The binder covers a mostly helical face of FlbT, a flagellar biosynthesis repressor from Rhodospirillales. This surface takes in an acidic stretch and the loop after it, a partly hydrophobic middle, and the target's last helix. The binder is a 64-residue minibinder that lays two helices across it.

Target sequence: MPLRLKLKPQEKIVIGNTVIENGSKSATFLIHSKSIILREKDIMQEEQANSPAKRIYYVSLLMYLSGSPEESKVHHPAFRELTRQFQEACPTPRAIELISIIGTRIFNEDFYGALKSARSLIEYEEKVLSEATKG

Starting binder: DEETRRRARRLIRRARRTYRRFLRLRRRAAKKGGDGDDERVLRLIFLFFREYFEALRILFKLLA

Binder helix 1 reaches from the target's E131 and A132 at one end to its E46 and E47 at the other, while helix 2 lies over the target's P52, F86 and L129. All structures and binding outcomes here are computed predictions, not measurements.

## Mutant 1: L63->M

With L63->M, predicted affinity rises relative to the starting design. Near the end of binder helix 2, the leucine rests against the target's V128 and E131. Methionine keeps both and adds K127, probably because its longer, flexible side chain can follow the target's last helix further. Binder R5 loses some packing against E131 but keeps its polar bonds there. This becomes the running best.

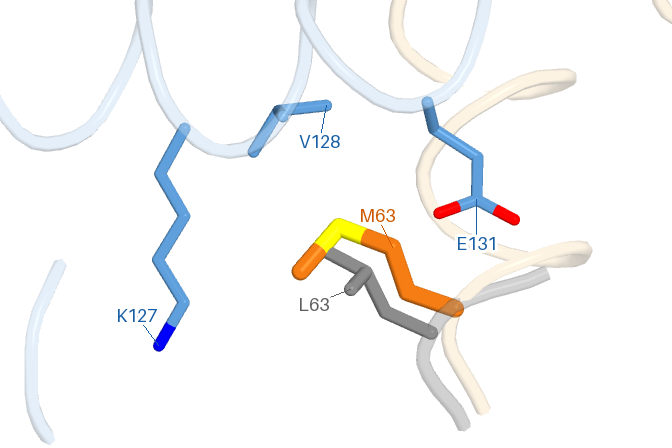
L63->M beside target K127, V128 and E131, with the old side chain gray, the new one orange and target residues blue. The close-ups each come from a single predicted structure, whose polar contacts are dashed; the text counts only contacts that most of the models share.

## Mutant 2: R5->Y

The takeaway for R5->Y is that predicted binding deteriorates sharply. Early in helix 1, the arginine forms a salt bridge with the target's E131 and hydrogen-bonds to its backbone. Tyrosine bonds instead to the backbone of target A132 and G135, but has no charge to offer the glutamate. Binder R9 also lets go of A132, and binder L59 of E131, suggesting that the arginine steadies this whole end of the interface.

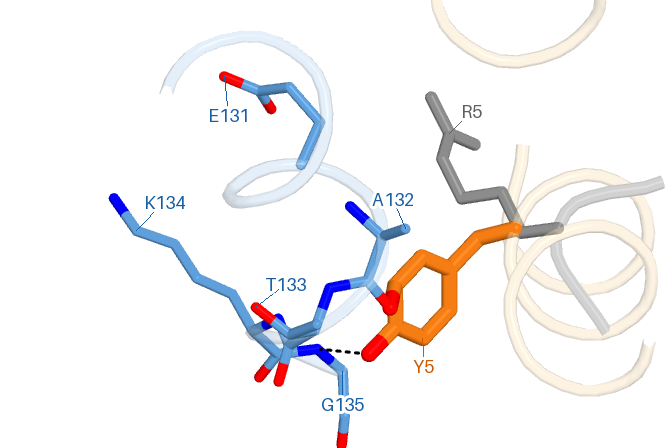
R5->Y beside target residues E131 through G135.

## Mutant 3: Y19->E + F48->Q + L56->F

The Y19->E + F48->Q + L56->F mutant should bind far less tightly than the running best. Before the changes, binder Y19 hydrogen-bonds to target R55 and the backbone of E46 and A49. Binder F48 covers target N50 and S51, and binder L56 sits against target P52, V128 and L129. The mutant cannot be placed reliably, so its contacts are unknown. An acid near the target's glutamates, a lost aromatic ring or crowding at 56 could each contribute.

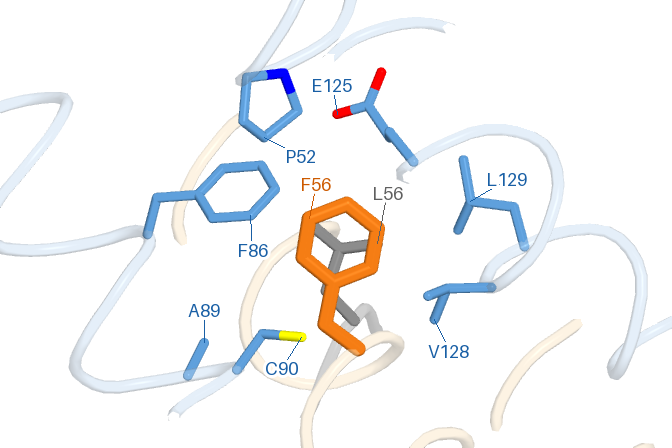
L56->F among target P52, F86, A89, V128 and L129.

## Mutant 4: I45->L + E51->H

For I45->L + E51->H, modelled affinity goes up. On helix 2, the isoleucine has no lasting hold on the target, whereas leucine, branching further from the backbone, reaches target R55. Neither side chain at binder position 51 makes steady contact. Binder F22 also gains target E46, and binder F53 and F60 gain A89. The leucine is the more visible explanation, but the histidine could act indirectly. Both changes are carried forward.

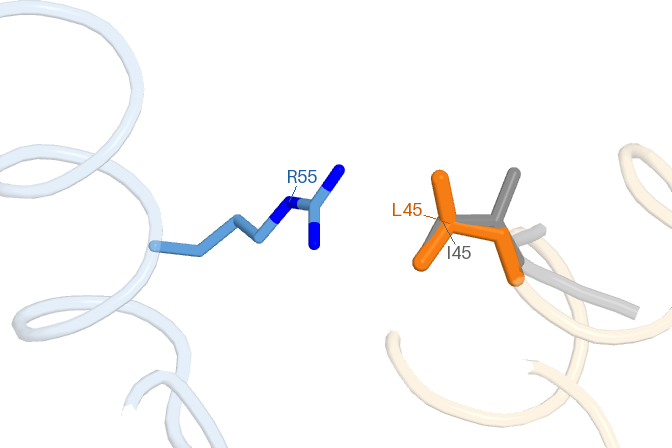
I45->L beside target R55.

## Mutant 5: I12->W + Y52->V

Predicted binding falls steeply with I12->W + Y52->V. In the running best, binder I12 and Y52 converge from separate helices on target L129, and the tyrosine also lies against target S51 and P52. The mutant has no dependable bound arrangement. Tryptophan may be too bulky, or valine may leave a hollow where the ring was, but this pair cannot distinguish the two.

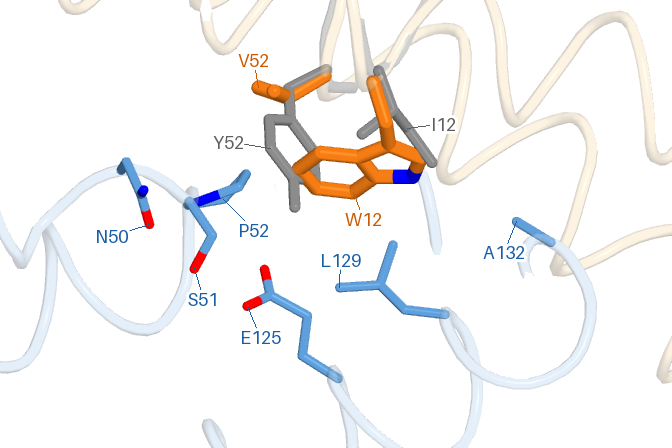
I12->W + Y52->V near target S51, P52, L129 and A132.

## Mutant 6: R5->K + L59->R + L62->H

The R5->K + L59->R + L62->H mutant is expected to bind much more weakly. Lysine keeps the charge at binder position 5 yet has no steady contact with the target. On helix 2, arginine at 59 touches target V128 and L129 but gives up the leucine's contacts with E131 and A132, and histidine at 62 leaves E131. Binder R9 and F22 lose contacts too. The hold on the target's last helix appears to loosen, though no single change can be blamed.

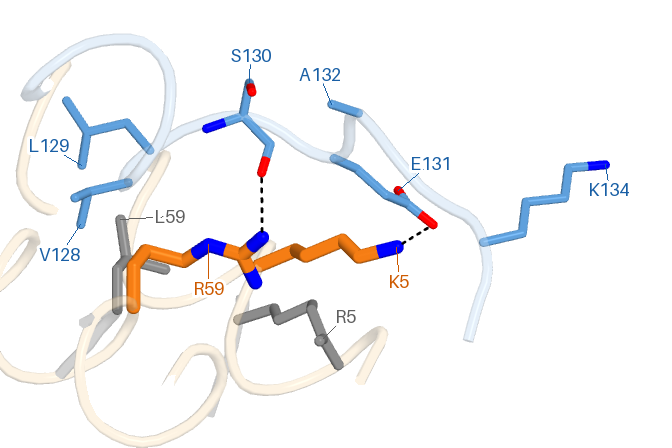
L59->R + R5->K beside target V128, L129, E131, A132 and K134.

## Mutant 7: Y19->H + K31->E + F60->Y

With Y19->H + K31->E + F60->Y, computed affinity drops. The shorter histidine on helix 1 keeps the hydrogen bond to the target's A49 backbone but loses those to E46 and R55. Binder position 31 stays off the interface, and tyrosine at 60 covers target A89 through T92 just as phenylalanine does. Binder L56 also slips off target P52. The missing hydrogen bonds are a plausible cause, although the changes are not tested apart.

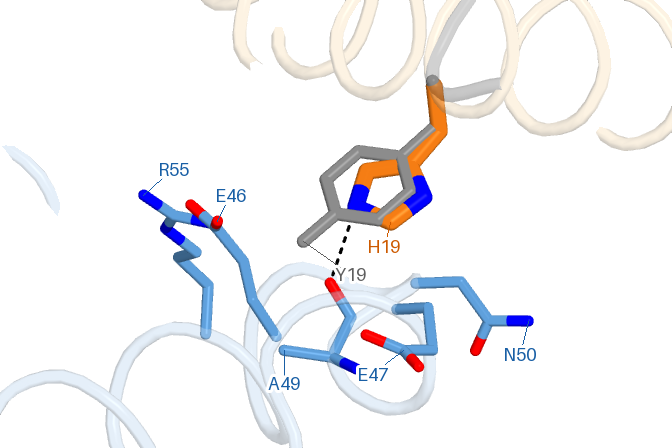
Y19->H near target E46, E47, A49, N50 and R55.

## Mutant 8: R27->F + L62->F

For R27->F + L62->F, predicted binding holds about steady. Phenylalanine at binder position 27 gives up the arginine's salt bridge to target E47, while at 62 it rests on target E131 as leucine does. Binder Y19 gains packing against target R55. That salt bridge seems dispensable, unless the gain masks its loss. Neither change is kept.

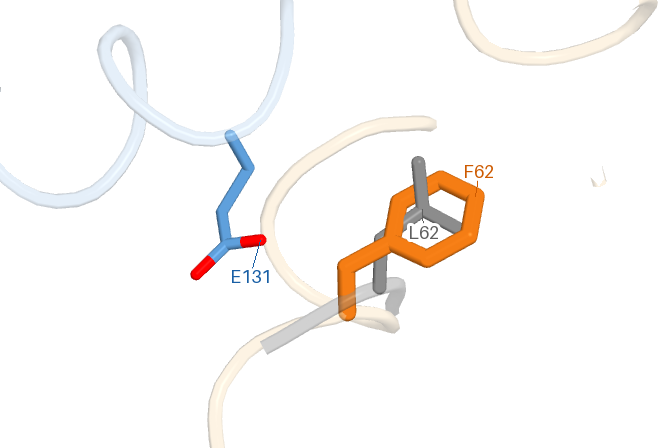
L62->F beside target E131.

## Mutant 9: F22->H

The F22->H mutant should bind less tightly than the running best. This helix 1 phenylalanine lies against target E46, whereas histidine makes no lasting contact, and binder F60 also loses target A89. Even beside a charged residue, the larger nonpolar ring seems preferable, perhaps because it covers the glutamate's carbon atoms better.

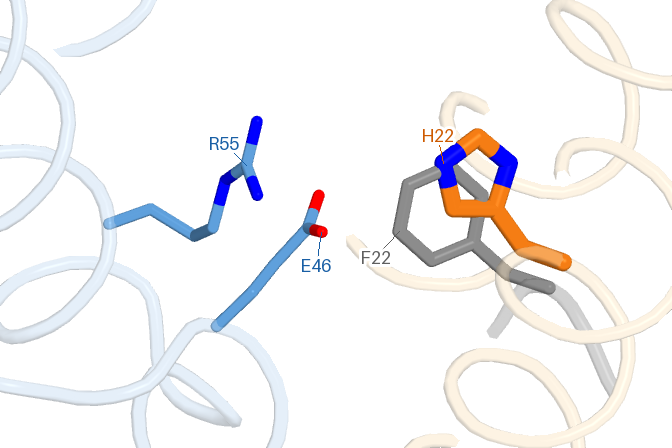
F22->H near target E46 and R55.

## Mutant 10: L59->I + L62->Q

Modelled affinity is far lower for L59->I + L62->Q. Binder L59 spans target L129, E131 and A132, but isoleucine retains only A132, and glutamine at 62 comes away from E131. Binder R5 loses its bonds to E131 as well, which a new hold by binder R9 on target T133 apparently cannot offset. Leucine's shape may matter at 59, beyond its hydrophobicity, though the glutamine could share responsibility.

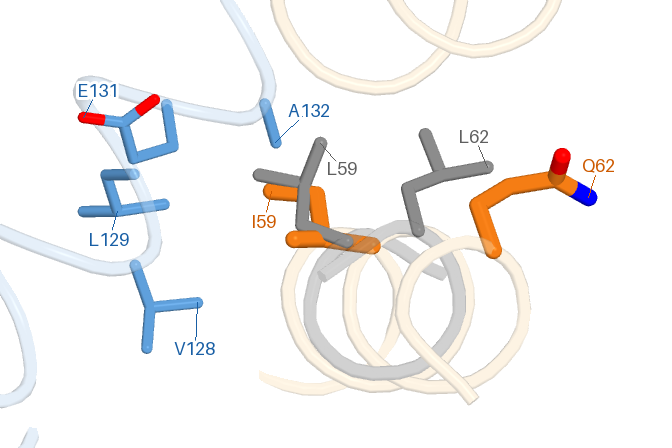
L59->I + L62->Q beside target V128, L129, E131 and A132.

## Mutant 11: R5->L

The result for R5->L is a large loss of predicted binding. Leucine touches only target A132 and can supply neither the salt bridge nor the backbone hydrogen bond to E131. Binder R9, L56 and L59 also shed packing along the target's last helix. Taken with the tyrosine and lysine mutants, this suggests that the site favors arginine's combination of reach, charge and hydrogen bonding.

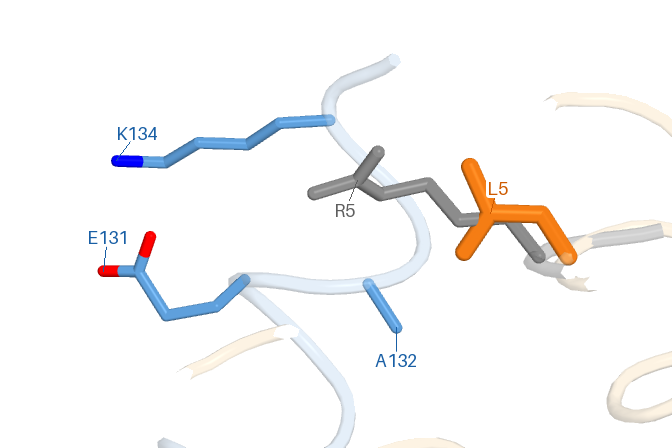
R5->L beside target E131, A132 and K134.

## Mutant 12: R26->K + L56->I + F60->A

The R26->K + L56->I + F60->A mutant is predicted to bind more tightly. On helix 1, lysine preserves the salt bridge to target E46 without the arginine's close approach to the like-charged target R55. Isoleucine at 56 keeps target P52 and trades F86 and L129 for A89 and E125. Alanine at 60 retains only target C90 from the ring's broad footprint.

Elsewhere, binder M63 gains target Y124 and binder Y19 packs against R55, while binder L62 leaves E131. Less repulsion and a better seating of helix 2 could both help, but the credit belongs to the set, which becomes the running best.

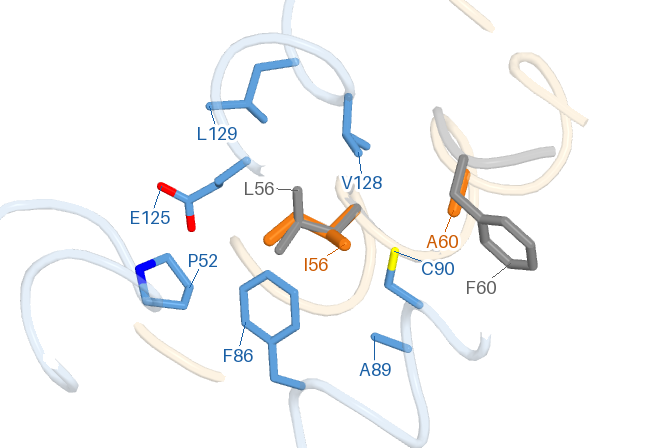
L56->I + F60->A among target P52, F86, A89, C90, E125 and L129.

## Mutant 13: L45->Y + F48->Y

With L45->Y + F48->Y, predicted affinity decreases greatly. Tyrosine at binder position 45 only grazes target R55, where leucine packs properly. At 48, tyrosine keeps the contacts with target N50 and S51 and adds hydrogen bonds to their backbone. However, binder Y19 and F22 lose packing on target R55 and E46, respectively, and binder K26 now lies close to R55's positive charge. The new bonds seem to come at the cost of the surrounding fit.

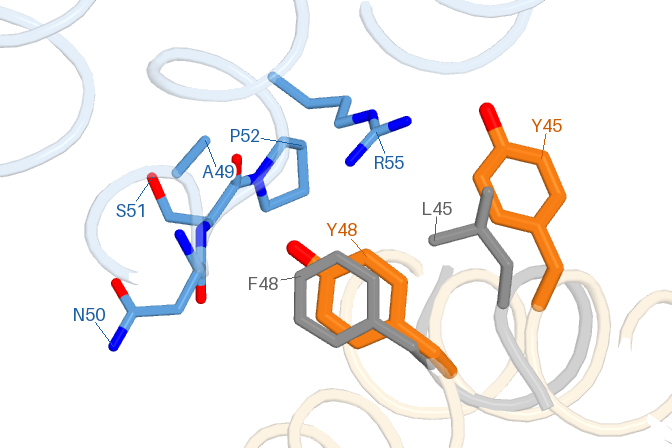
F48->Y + L45->Y near target N50, S51 and R55.

## Mutant 14: R9->F + I56->V

Computed binding deteriorates badly for R9->F + I56->V. Phenylalanine on helix 1 touches target A132 and T133 but cannot replace the arginine's hydrogen bond to the A132 backbone. The smaller valine at 56 keeps target A89 and loses P52 and E125. Binder R5's bonds to target E131 and K134 disappear too. Either the weakened polar anchor or the thinner central packing could be responsible.

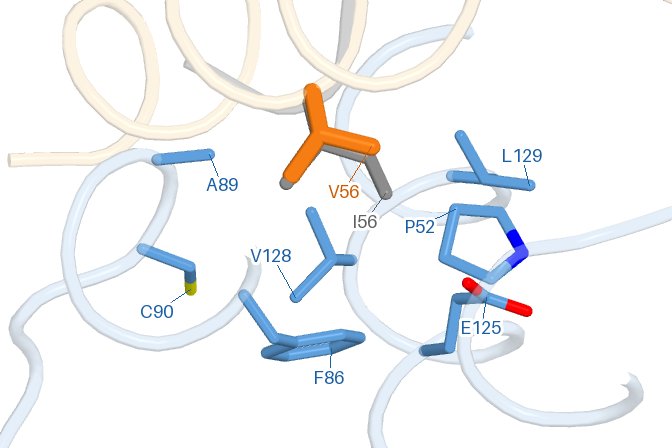
I56->V among target P52, A89 and E125.

## Mutant 15: F48->H

The F48->H mutant should bind about as well as the running best. Histidine stays on target N50 but leaves S51. Binder F49 picks up target P52, while binder Y19 loses packing on R55. This position over a polar loop seems to tolerate a smaller, more polar ring, but with no clear gain the phenylalanine stays.

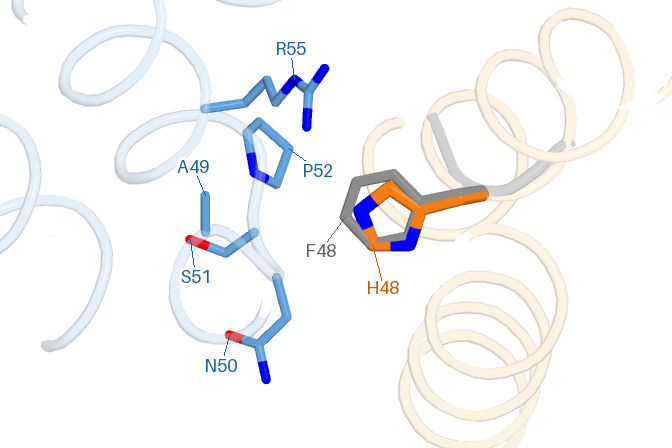
F48->H beside target N50, S51 and P52.

## Mutant 16: R57->Y

For R57->Y, predicted affinity roughly matches the running best. Both side chains lean from helix 2 onto target A89, and the arginine has no salt bridge to lose. Its charge therefore appears to contribute little, and the change is not adopted.

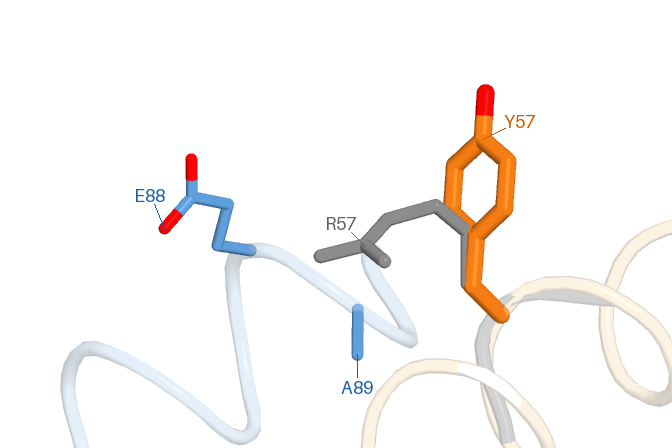
R57->Y beside target E88 and A89.

## What this surface favors

The best design overall is mutant 12, carrying R26->K + I45->L + E51->H + L56->I + F60->A + L63->M. It is predicted to bind far better than the start, with a confidently modelled interface.

Final binder: DEETRRRARRLIRRARRTYRRFLRLKRRAAKKGGDGDDERVLRLLFLFFRHYFEAIRILAKLMA

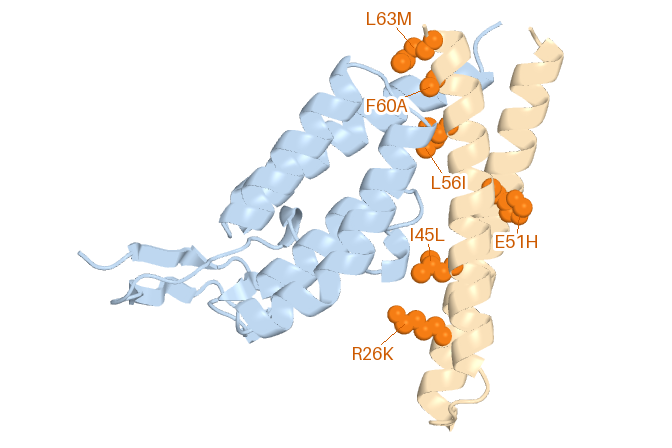
The final complex, with the target pale blue, the binder pale orange and side chains that differ from the start shown as orange spheres.

The predictions favor polar anchors on binder helix 1. The clearest is R5, bonded to target E131, with R9 holding the A132 backbone nearby. At the other end, the favored arrangement has binder Y19 hydrogen-bonding to target E46, A49 and R55, binder F22 lying on E46, and binder K26 pairing with that glutamate while staying clear of R55.

On helix 2, they favor well-fitted hydrophobic side chains: binder L45 and F49 against target R55, binder Y52, F53 and I56 around target P52, and binder L59 and M63 along the target's last helix. F49 and F53 are never varied, and most of the others are tested only in combination. Binder position 60 can be as small as alanine in this setting, and positions 27, 48, 57 and 62 each tolerate an alternative.

The models argue most directly against replacing binder R5 or putting histidine at 22. Less certainly, they disfavor shortening Y19 or Y52, losing R9, moving away from leucine at 45 or 59, and using valine or phenylalanine at 56. A new hydrogen bond does not appear worth having if it unsettles the contacts around it.